# Reshaping a nanobody against a thioredoxin-like protein

The target was a thioredoxin-like fold domain-containing protein from Denitrovibrio.

Target sequence: MLKIEVFYDGTEDNETPLKAEEIREKYGNKVDLYLLDISEETAPAVYGTINPPAVVLDGKQVYKLEGASSLAGIVKNAIF

Starting nanobody, numbered sequentially along the chain: QVQLQESGGGLVQAGDSLRLSCTTSGSISRFFVMGWFRQAPGEEREFGASILITGRTYYADSVKGRFTISRDNAKNTVYLQMNSLKAEDTAVYYCAATRRSVVKSADDFEYWGQGTQVTVSS

Predicted structure:
């Protein structure tokens, strides 16, 4: 099961969390997604500077999202 | 941090309707799942209803057809419309929310309200 932490700024971005649910629905039990709104919570310092939107895979690989649509490609590549 | 506040509980008669509200100070779009659980004295917390960020809903068999969960993003509120109430619906009702996509039980919910009492007299 791939752990996916999706970081976004909820004051300006409502598309990233909806794309994350689309990913959850597509991959089902293969993914465990967390929504992390940085306007409400502080990102773990171990990830360094998080520039939202971003995703961290399995608590290690940090990727900057180029819009909500790039999430799907990152997840597909990580699963396959 | 995240605070969930229930309201709308009370004492009603069997057959009555009641609407519960759960409000948070931030956007409810930050949660994959929000839902309602209930707990009668001496029993474990029981799943009632849940709503996903997409609006998809799930219900326990015991409430299906009588309860309706809904959300209003503009008001950052999730509702539980409870119709045709029965004595066995008497419980403390808890609003719950999680940012996780994998939800199998109450233990998977990260945030909980304080609960609101619903009492249905016969």
């Amino acid at each position: 099961m791939l752990k996916i932490e999706v970081f976004y700024d909820g004051t300006e971005d409502n598309e990233t969390p909806l794309k994350a649910e689309e990913i959850r629905e597509k991959y089902g039990n293969k993914v465990d997604l967390y929504l992390l709104d940085i306007s409400e919570e502080t990102a773990p310092a171990v990830y360094g500077t998080i520039n939202p939107p971003a995703v961290v895979l399995d608590g290690k690989q940090v990727y900057k999202l180029e819009g909500a649509s790039s999430l799907a490609g990152i997840v597909k590549n990580a699963i396959f | 941090q995240v605070q969930l506040q229930e309201s709308g509980g009370g004492l009603v008669q069997a057959g009555d309707s009641l609407r519960l509200s759960c409000t948070t100070s931030g956007s409810i779009s930050r949660f994959f799942v929000m839902g309602w659980f209930r707990q009668a004295p001496g029993e474990e917390r029981e799943f009632g209803a849940s709503i996903l960020i997409t609006g998809r809903t799930y219900y326990a068999d015991s409430v299906k057809g009588r309860f309706t969960i809904s959300r209003d993003n503009a008001k950052n509120t999730v509702y539980l419309q409870m119709n045709s109430l029965k004595a066995e619906d008497t419980a403390v009702y808890y609003c719950a929310a999680t940012r996780r996509s994998v939800v199998k039980s109450a233990d998977d919910f990260e945030y909980w309200g304080q609960g609101t009492q619903v009492t249905v007299s016969s």

Nothing was measured at the bench: every structure and every effect on binding was computed.

## Design 1

In the nanobody, the mutations were Phe31 to His in CDR1 and Val102 to Tyr in CDR3. The parent sequence, here the starting nanobody, had no reliable placement on the target, so neither old residue had assignable contacts. The predicted outcome was a loss of affinity. The variant's placement was also uncertain, leaving the loss unexplained.

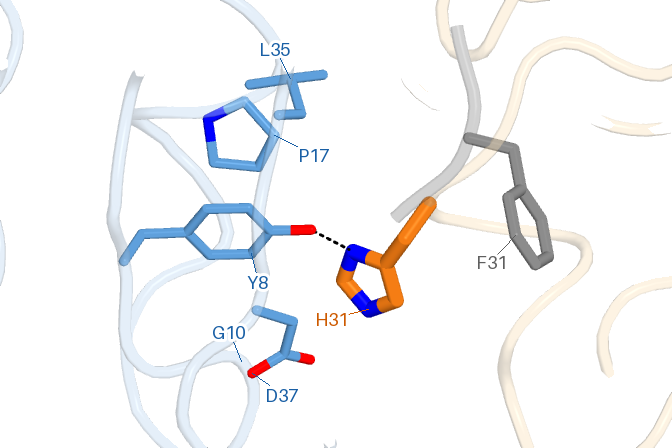
Phe31 to His with target Tyr8, Pro17, Leu35 and Asp37, showing the old side chain in gray, the new one in orange and target residues in blue. Dashes in these pictures mark polar contacts in a single prediction; the discussion ignores those that don't recur across predictions.

## Design 2

Next came binder Phe32 to Asn in CDR1 and Arg99 to Leu in CDR3, neither with known partners. Together they hurt predicted binding. One loop gave up an aromatic ring and the other a positive charge, but no dependable complex showed whether either mattered.

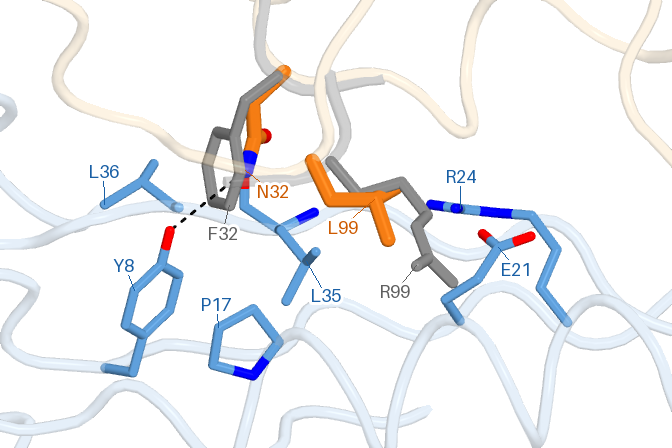
Phe32 to Asn and Arg99 to Leu with target Glu21, Arg24, Leu35 and Leu36, the old binder overlaid on the new pose.

## Design 3

Binder Arg100 to Leu and Val102 to Tyr changed two CDR3 residues whose contacts were undefined. The pair was worth a look, because it impaired modelled binding. Trading charge for hydrophobic and aromatic surface produced no clear binding mode from which to read a cause.

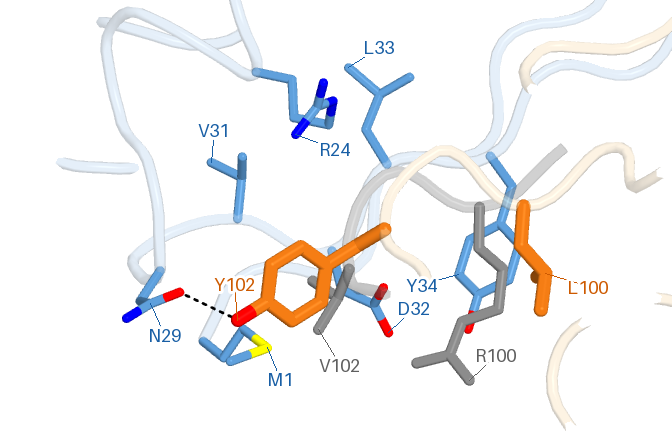
Arg100 to Leu and Val102 to Tyr with target Asn29, Asp32, Leu33 and Tyr34.

## Design 4

Binder Ser29 to Leu replaced a small polar CDR1 residue, which had no established partner, with a larger hydrophobic one. With this mutation, the modelled complex seemed more loosely bound. Its geometry was too uncertain to suggest why.

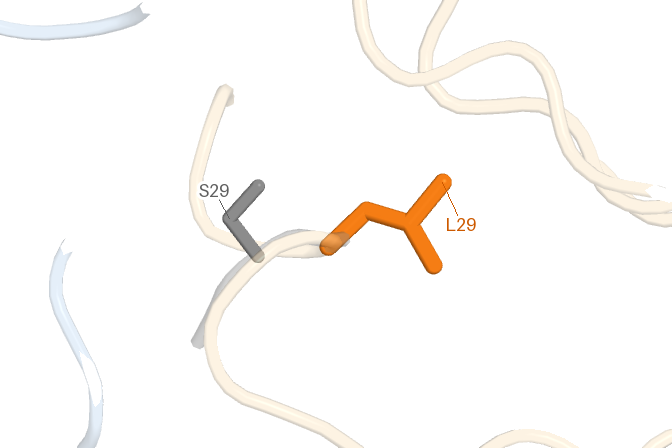
Ser29 to Leu, the old binder overlaid on the new pose, with no target residue near enough to draw.

## Design 5

The binder mutations were Phe32 to Arg in CDR1 and Leu52 to Ile in CDR2, again at sites without defined contacts. This variant's predicted affinity decreased. It had no trustworthy placement, and the two effects could not be separated.

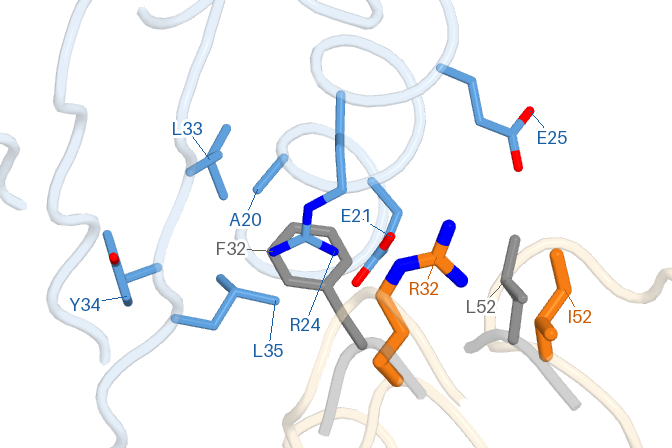
Phe32 to Arg and Leu52 to Ile with target Ala20, Glu21, Arg24 and Leu35.

## Design 6

Binder Thr54 to Ile in CDR2 and Ser101 to Tyr in CDR3 enlarged two small hydroxyl-bearing residues with unknown partners. Once they were made, the predicted interaction was undermined. No reliable contacts emerged to explain this, and the starting nanobody remained the parent sequence.

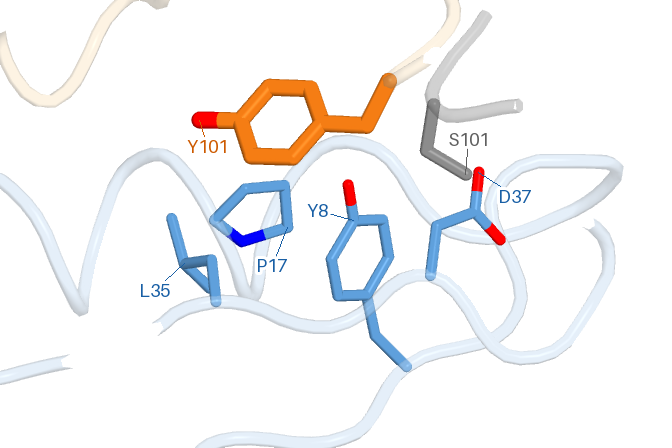
Ser101 to Tyr with target Tyr8, Pro17, Leu35 and Asp37, the old binder overlaid on the new pose.

## Design 7

Binder Ser27 to Arg added a positive charge to CDR1, while Arg99 to His put a shorter, mostly neutral side chain in CDR3. Neither old residue had assignable contacts. The predicted outcome was a gain of affinity, and both mutations entered the parent sequence.

The nanobody now had a well-defined position. Its Arg27 formed salt bridges with target Asp37 and Glu40, hydrogen-bonded to Ser39, and lay against Glu40, with which it also shared a backbone hydrogen bond. Binder His99 paired backbone to backbone with the target strand at Leu35, rested against Leu35, Leu36 and Glu41, and hydrogen-bonded to Glu41. Arginine's broad, positive guanidinium group plausibly suited the acidic patch, while histidine may have fitted better beside the strand. Neither mutation could take sole credit.

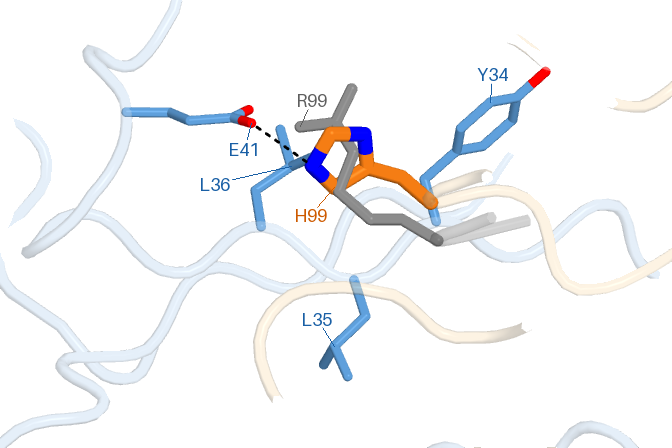
Arg99 to His with target Tyr34, Leu35, Leu36 and Glu41.

## Design 8

Next came binder Leu52 to Ile alone, where the CDR2 leucine had only grazed Glu21 and Arg24 on the target helix. It helped predicted binding and was carried forward.

Ile52 settled against target Glu21. Elsewhere, binder Arg30 gained a salt bridge with target Glu41, while binder Phe32 lost its packing against target Ala20 and Tyr34, and binder His99 against target Leu36. Branching closer to the backbone may have suited the helix surface and shifted the nanobody's seating. The same mutation had been part of a loss in design 5, but alongside Phe32 to Arg and in a different parent sequence.

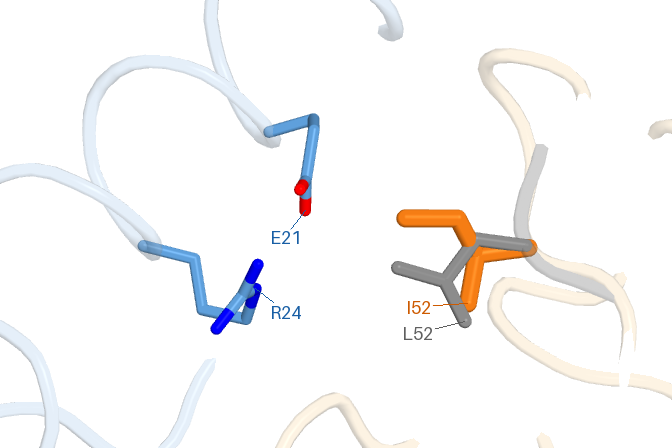
Leu52 to Ile with target Glu21 and Arg24.

## Design 9

Binder Tyr111 to Arg changed a CDR3 residue that only brushed target Glu41. The mutation was worth a look, because it greatly impaired predicted binding. Although arginine might have complemented the glutamate, the complex lost its defined arrangement. So faint a contact hardly explained this; the tyrosine may have supported the nanobody's own loop.

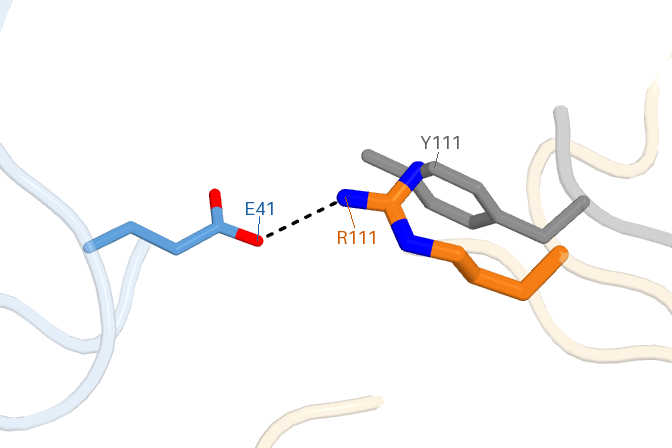
Tyr111 to Arg with target Glu41.

## Design 10

The binder mutations were Arg30 to Gln in CDR1 and Ser101 to Phe in CDR3. The arginine had lain against target Glu40 and formed a salt bridge with Glu41. The serine had contacted target Arg24 and Leu33, hydrogen-bonding to the Leu33 backbone through both its own backbone and its hydroxyl.

With these mutations, the modelled complex seemed far more loosely bound, and no reliable contacts remained. Losing a charge beside the acidic loop, crowding the strand with a rigid ring, or both could have been responsible.

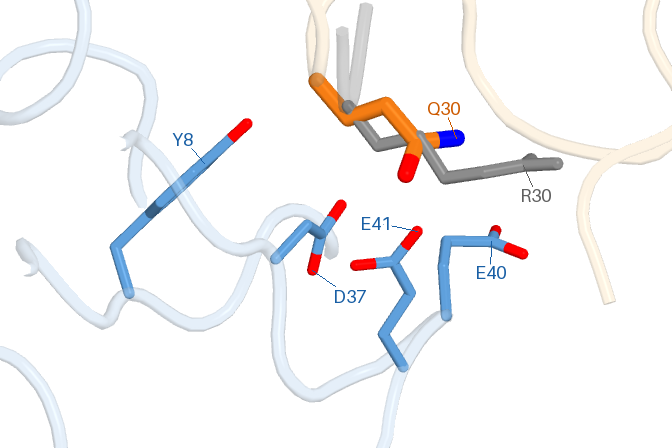
Arg30 to Gln with target Tyr8, Asp37, Glu40 and Glu41.

## Design 11

Binder Ser29 to Arg in CDR1 was combined with Ser101 to Ile in CDR3. Ser29 had made a backbone hydrogen bond to target Tyr8, and Ser101 had sat against target Arg24 and Leu33, bonded to the latter's backbone. This variant's predicted affinity increased greatly, and it became the parent sequence.

Ile101 kept the backbone pairing with target Leu33 and packed against Ile23 as well as Arg24 and Leu33. Binder Arg29 only skimmed target Tyr8 and Asn14. New hydrogen bonds joined binder Arg30 to the target Glu40 backbone and binder Tyr58 to target Arg24, while binder His99 lost its hydrogen bond to target Glu41. Binder Phe32 traded contact with target Leu33 for Ala20. Isoleucine plausibly filled a hydrophobic space between helix and strand, outweighing the lost hydroxyl, although its share of the gain was not isolated.

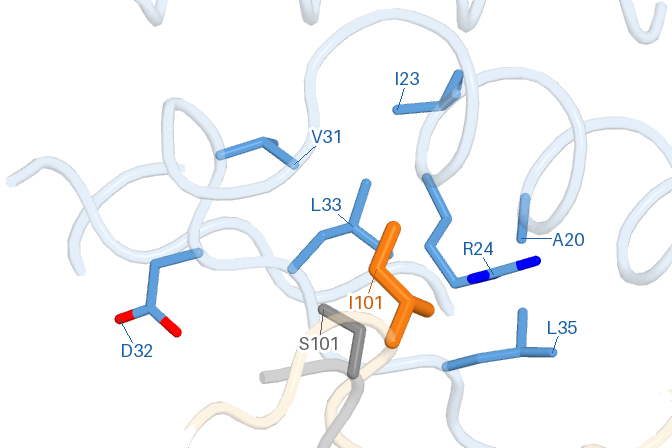
Ser101 to Ile with target Ala20, Ile23, Arg24, Leu33 and Leu35.

## Design 12

Binder Gly26 to Pro altered a CDR1 residue in light contact with target Glu40. Once it was made, the predicted interaction was severely undermined.

Proline found no lasting partner, and neighbouring Arg27 lost its hydrogen bonds to target Ser39 and Glu40 and its salt bridge with Glu40. New bonds from binder Arg30 to target Asp37 and Glu40, and from binder His99 to target Glu41, did not compensate. Proline restricts the backbone, and glycine's freedom had probably helped to position Arg27.

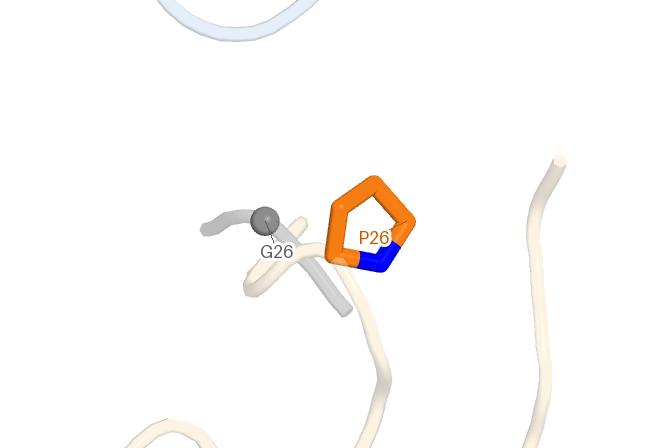
Gly26 to Pro, the old binder overlaid on the new pose, with no target residue near enough to draw.

## Design 13

Binder Arg27 to Lys and Arg30 to His changed two CDR1 arginines. The first had engaged target Asp37, Ser39 and Glu40, and the second Glu40 and Glu41. The predicted outcome was a large loss of affinity.

Lys27 scarcely reached target Glu40, while His30 packed against it and hydrogen-bonded to it. Neither formed a salt bridge, and new contacts from binder Ile28 and Arg29 to the same target loop did not offset the loss. Lysine kept the charge but perhaps could not span several partners as arginine had, and histidine is mostly uncharged.

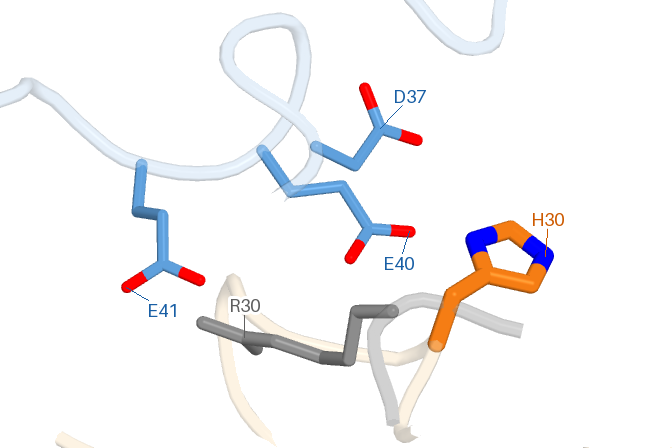
Arg30 to His with target Asp37, Glu40 and Glu41.

## Design 14

Next came binder Arg27 to Lys with Ile101 to Tyr. The arginine had bridged target Asp37 and Glu40, and the isoleucine had nestled among target Ile23, Arg24 and Leu33. The pair hurt predicted binding badly, leaving no dependable placement. Tyrosine may have been too bulky for that space while lysine weakened the hold on the acidic patch.

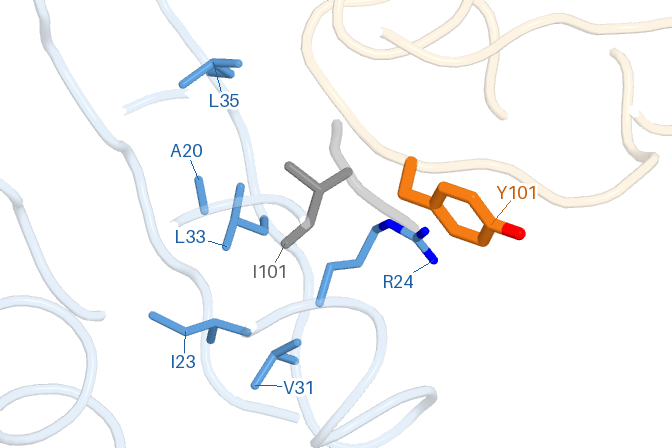
Ile101 to Tyr with target Ile23, Arg24, Leu33 and Leu35.

## Design 15

Binder Ile101 to Leu and Glu110 to Leu both lay in CDR3, where the isoleucine had contacted target Ile23, Arg24 and Leu33 and the glutamate had leaned on target Tyr34. The pair was worth a look, because it sharply impaired modelled binding. New contacts could not be assigned. Leucine matches isoleucine in size, so branching may have mattered, but replacing Glu110 could equally have caused the loss.

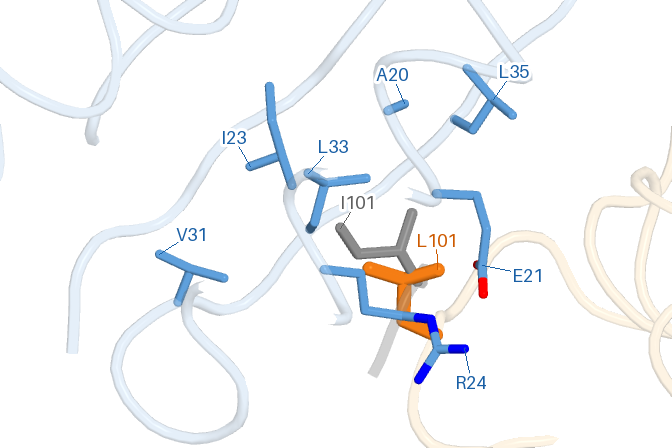
Ile101 to Leu with target Ala20, Ile23, Arg24 and Leu33.

## Design 16

The binder mutations were Arg30 to Lys and Ile101 to Arg. Arg30 had formed salt bridges with target Glu40 and Glu41, and Ile101 had lain between the target's helix and strand. With both changed, the modelled complex seemed much more loosely bound and had no settled geometry. A long cation probably fitted poorly beside hydrophobic residues and the target's positive Arg24, though the lysine may also have contributed.

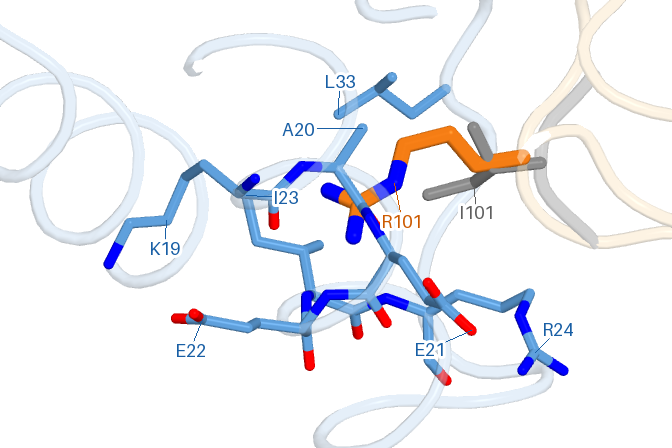
Ile101 to Arg with target Ala20, Ile23, Arg24 and Leu33, the variant overlaid on the earlier design's pose.

## Design 17

Binder Arg27 to Gly removed the side chain that had engaged target Asp37, Ser39 and Glu40. This variant's predicted affinity decreased.

Gly27 kept only the backbone hydrogen bond to target Glu40, and binder Arg30 lost its salt bridge to that residue. A close approach of like charges, binder Arg56 and target Arg24, also disappeared without rescuing the design. This single mutation showed that Arg27 itself contributed to modelled binding, probably through its salt bridges.

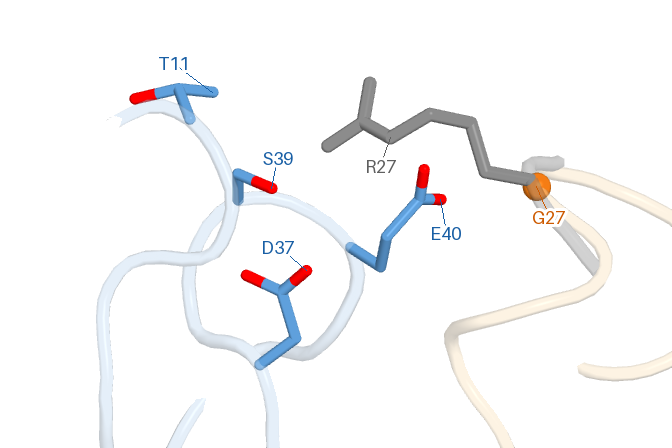
Arg27 to Gly with target Thr11, Asp37, Ser39 and Glu40.

## Design 18

Binder His99 to Arg restored the starting residue, and Ile101 to Val trimmed away one carbon. The histidine had paired with the backbone of target Leu35 and touched Tyr34, Leu36 and Glu41; the isoleucine had touched target Ile23, Arg24 and Leu33. Once both mutations were made, the predicted interaction was strongly undermined, and the placement became uncertain. Arginine may have disturbed the strand pairing, or valine may have left the hydrophobic space underfilled.

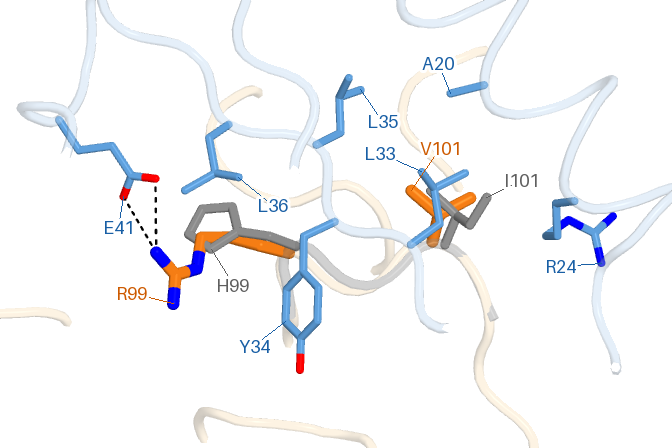
His99 to Arg and Ile101 to Val with target Arg24, Leu33, Tyr34, Leu35 and Glu41.

## Design 19

Binder Tyr58 to Gly in CDR2 accompanied Ile101 to Gln in CDR3. The tyrosine had rested against target Arg24 and hydrogen-bonded to it, and the isoleucine had contacted the same residue, along with target Ile23 and Leu33. The predicted outcome was a large loss of affinity. No clear binding mode remained, possibly because Arg24 lost its aromatic partner or because a polar amide suited the hydrophobic space poorly.

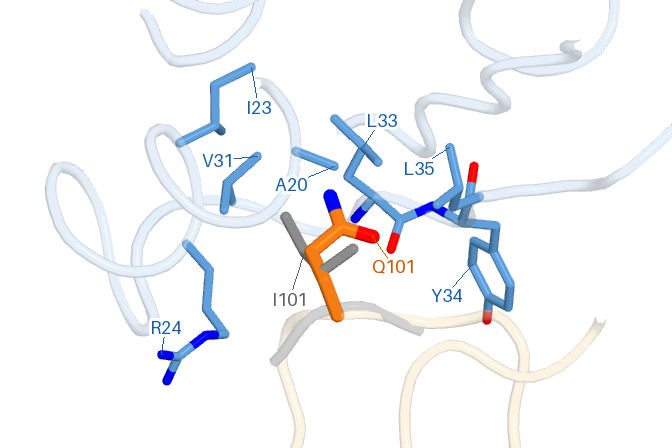
Ile101 to Gln with target Ile23, Arg24, Leu33 and Leu35, the variant overlaid on the earlier design's pose.

## What the predictions favored

Design 11 was the best overall, with far stronger predicted binding than the starting nanobody and a confidently modelled interface. It carried Ser27 to Arg, Ser29 to Arg, Leu52 to Ile, Arg99 to His and Ser101 to Ile.

Final sequence: QVQLQESGGGLVQAGDSLRLSCTTSGRIRRFFVMGWFRQAPGEEREFGASIIITGRTYYADSVKGRFTISRDNAKNTVYLQMNSLKAEDTAVYYCAATHRIVVKSADDFEYWGQGTQVTVSS

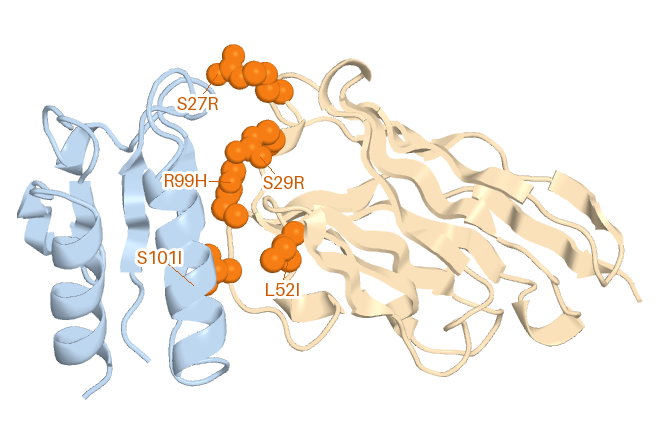
The whole final complex, with the target pale blue, the binder pale orange and side chains that differ from the start as orange spheres.

Against the target's acidic Asp37, Glu40 and Glu41, the predictions favored arginines at binder positions 27 and 30, with a flexible glycine at 26. Along the target strand, they favored binder His99 and Ile101, which paired with the backbone of target Leu35 and Leu33, respectively. Position 101 appeared to want a medium-sized, branched hydrophobic side chain that also reached the helix.

On that helix, isoleucine was preferred to leucine at binder position 52. The aromatic binder residues Phe32 and Tyr58 covered target Arg24, while binder Ile53, Thr54 and Arg56 met target Pro17, Glu21 and Glu25, respectively. Binder Arg100 added a salt bridge to target Asp32 and joined binder Glu110 against target Tyr34.

Single mutations in the binder argued against proline at 26, glycine at 27 and arginine at 111, so even lightly contacting positions were not free to change. Paired mutations argued more tentatively against lysine in place of Arg27 or Arg30, a neutral residue at 30, arginine at 99, and aromatic, charged or polar residues at 101. Even leucine and valine at 101 appeared only in designs predicted to bind far more weakly, which left isoleucine as the best-supported choice.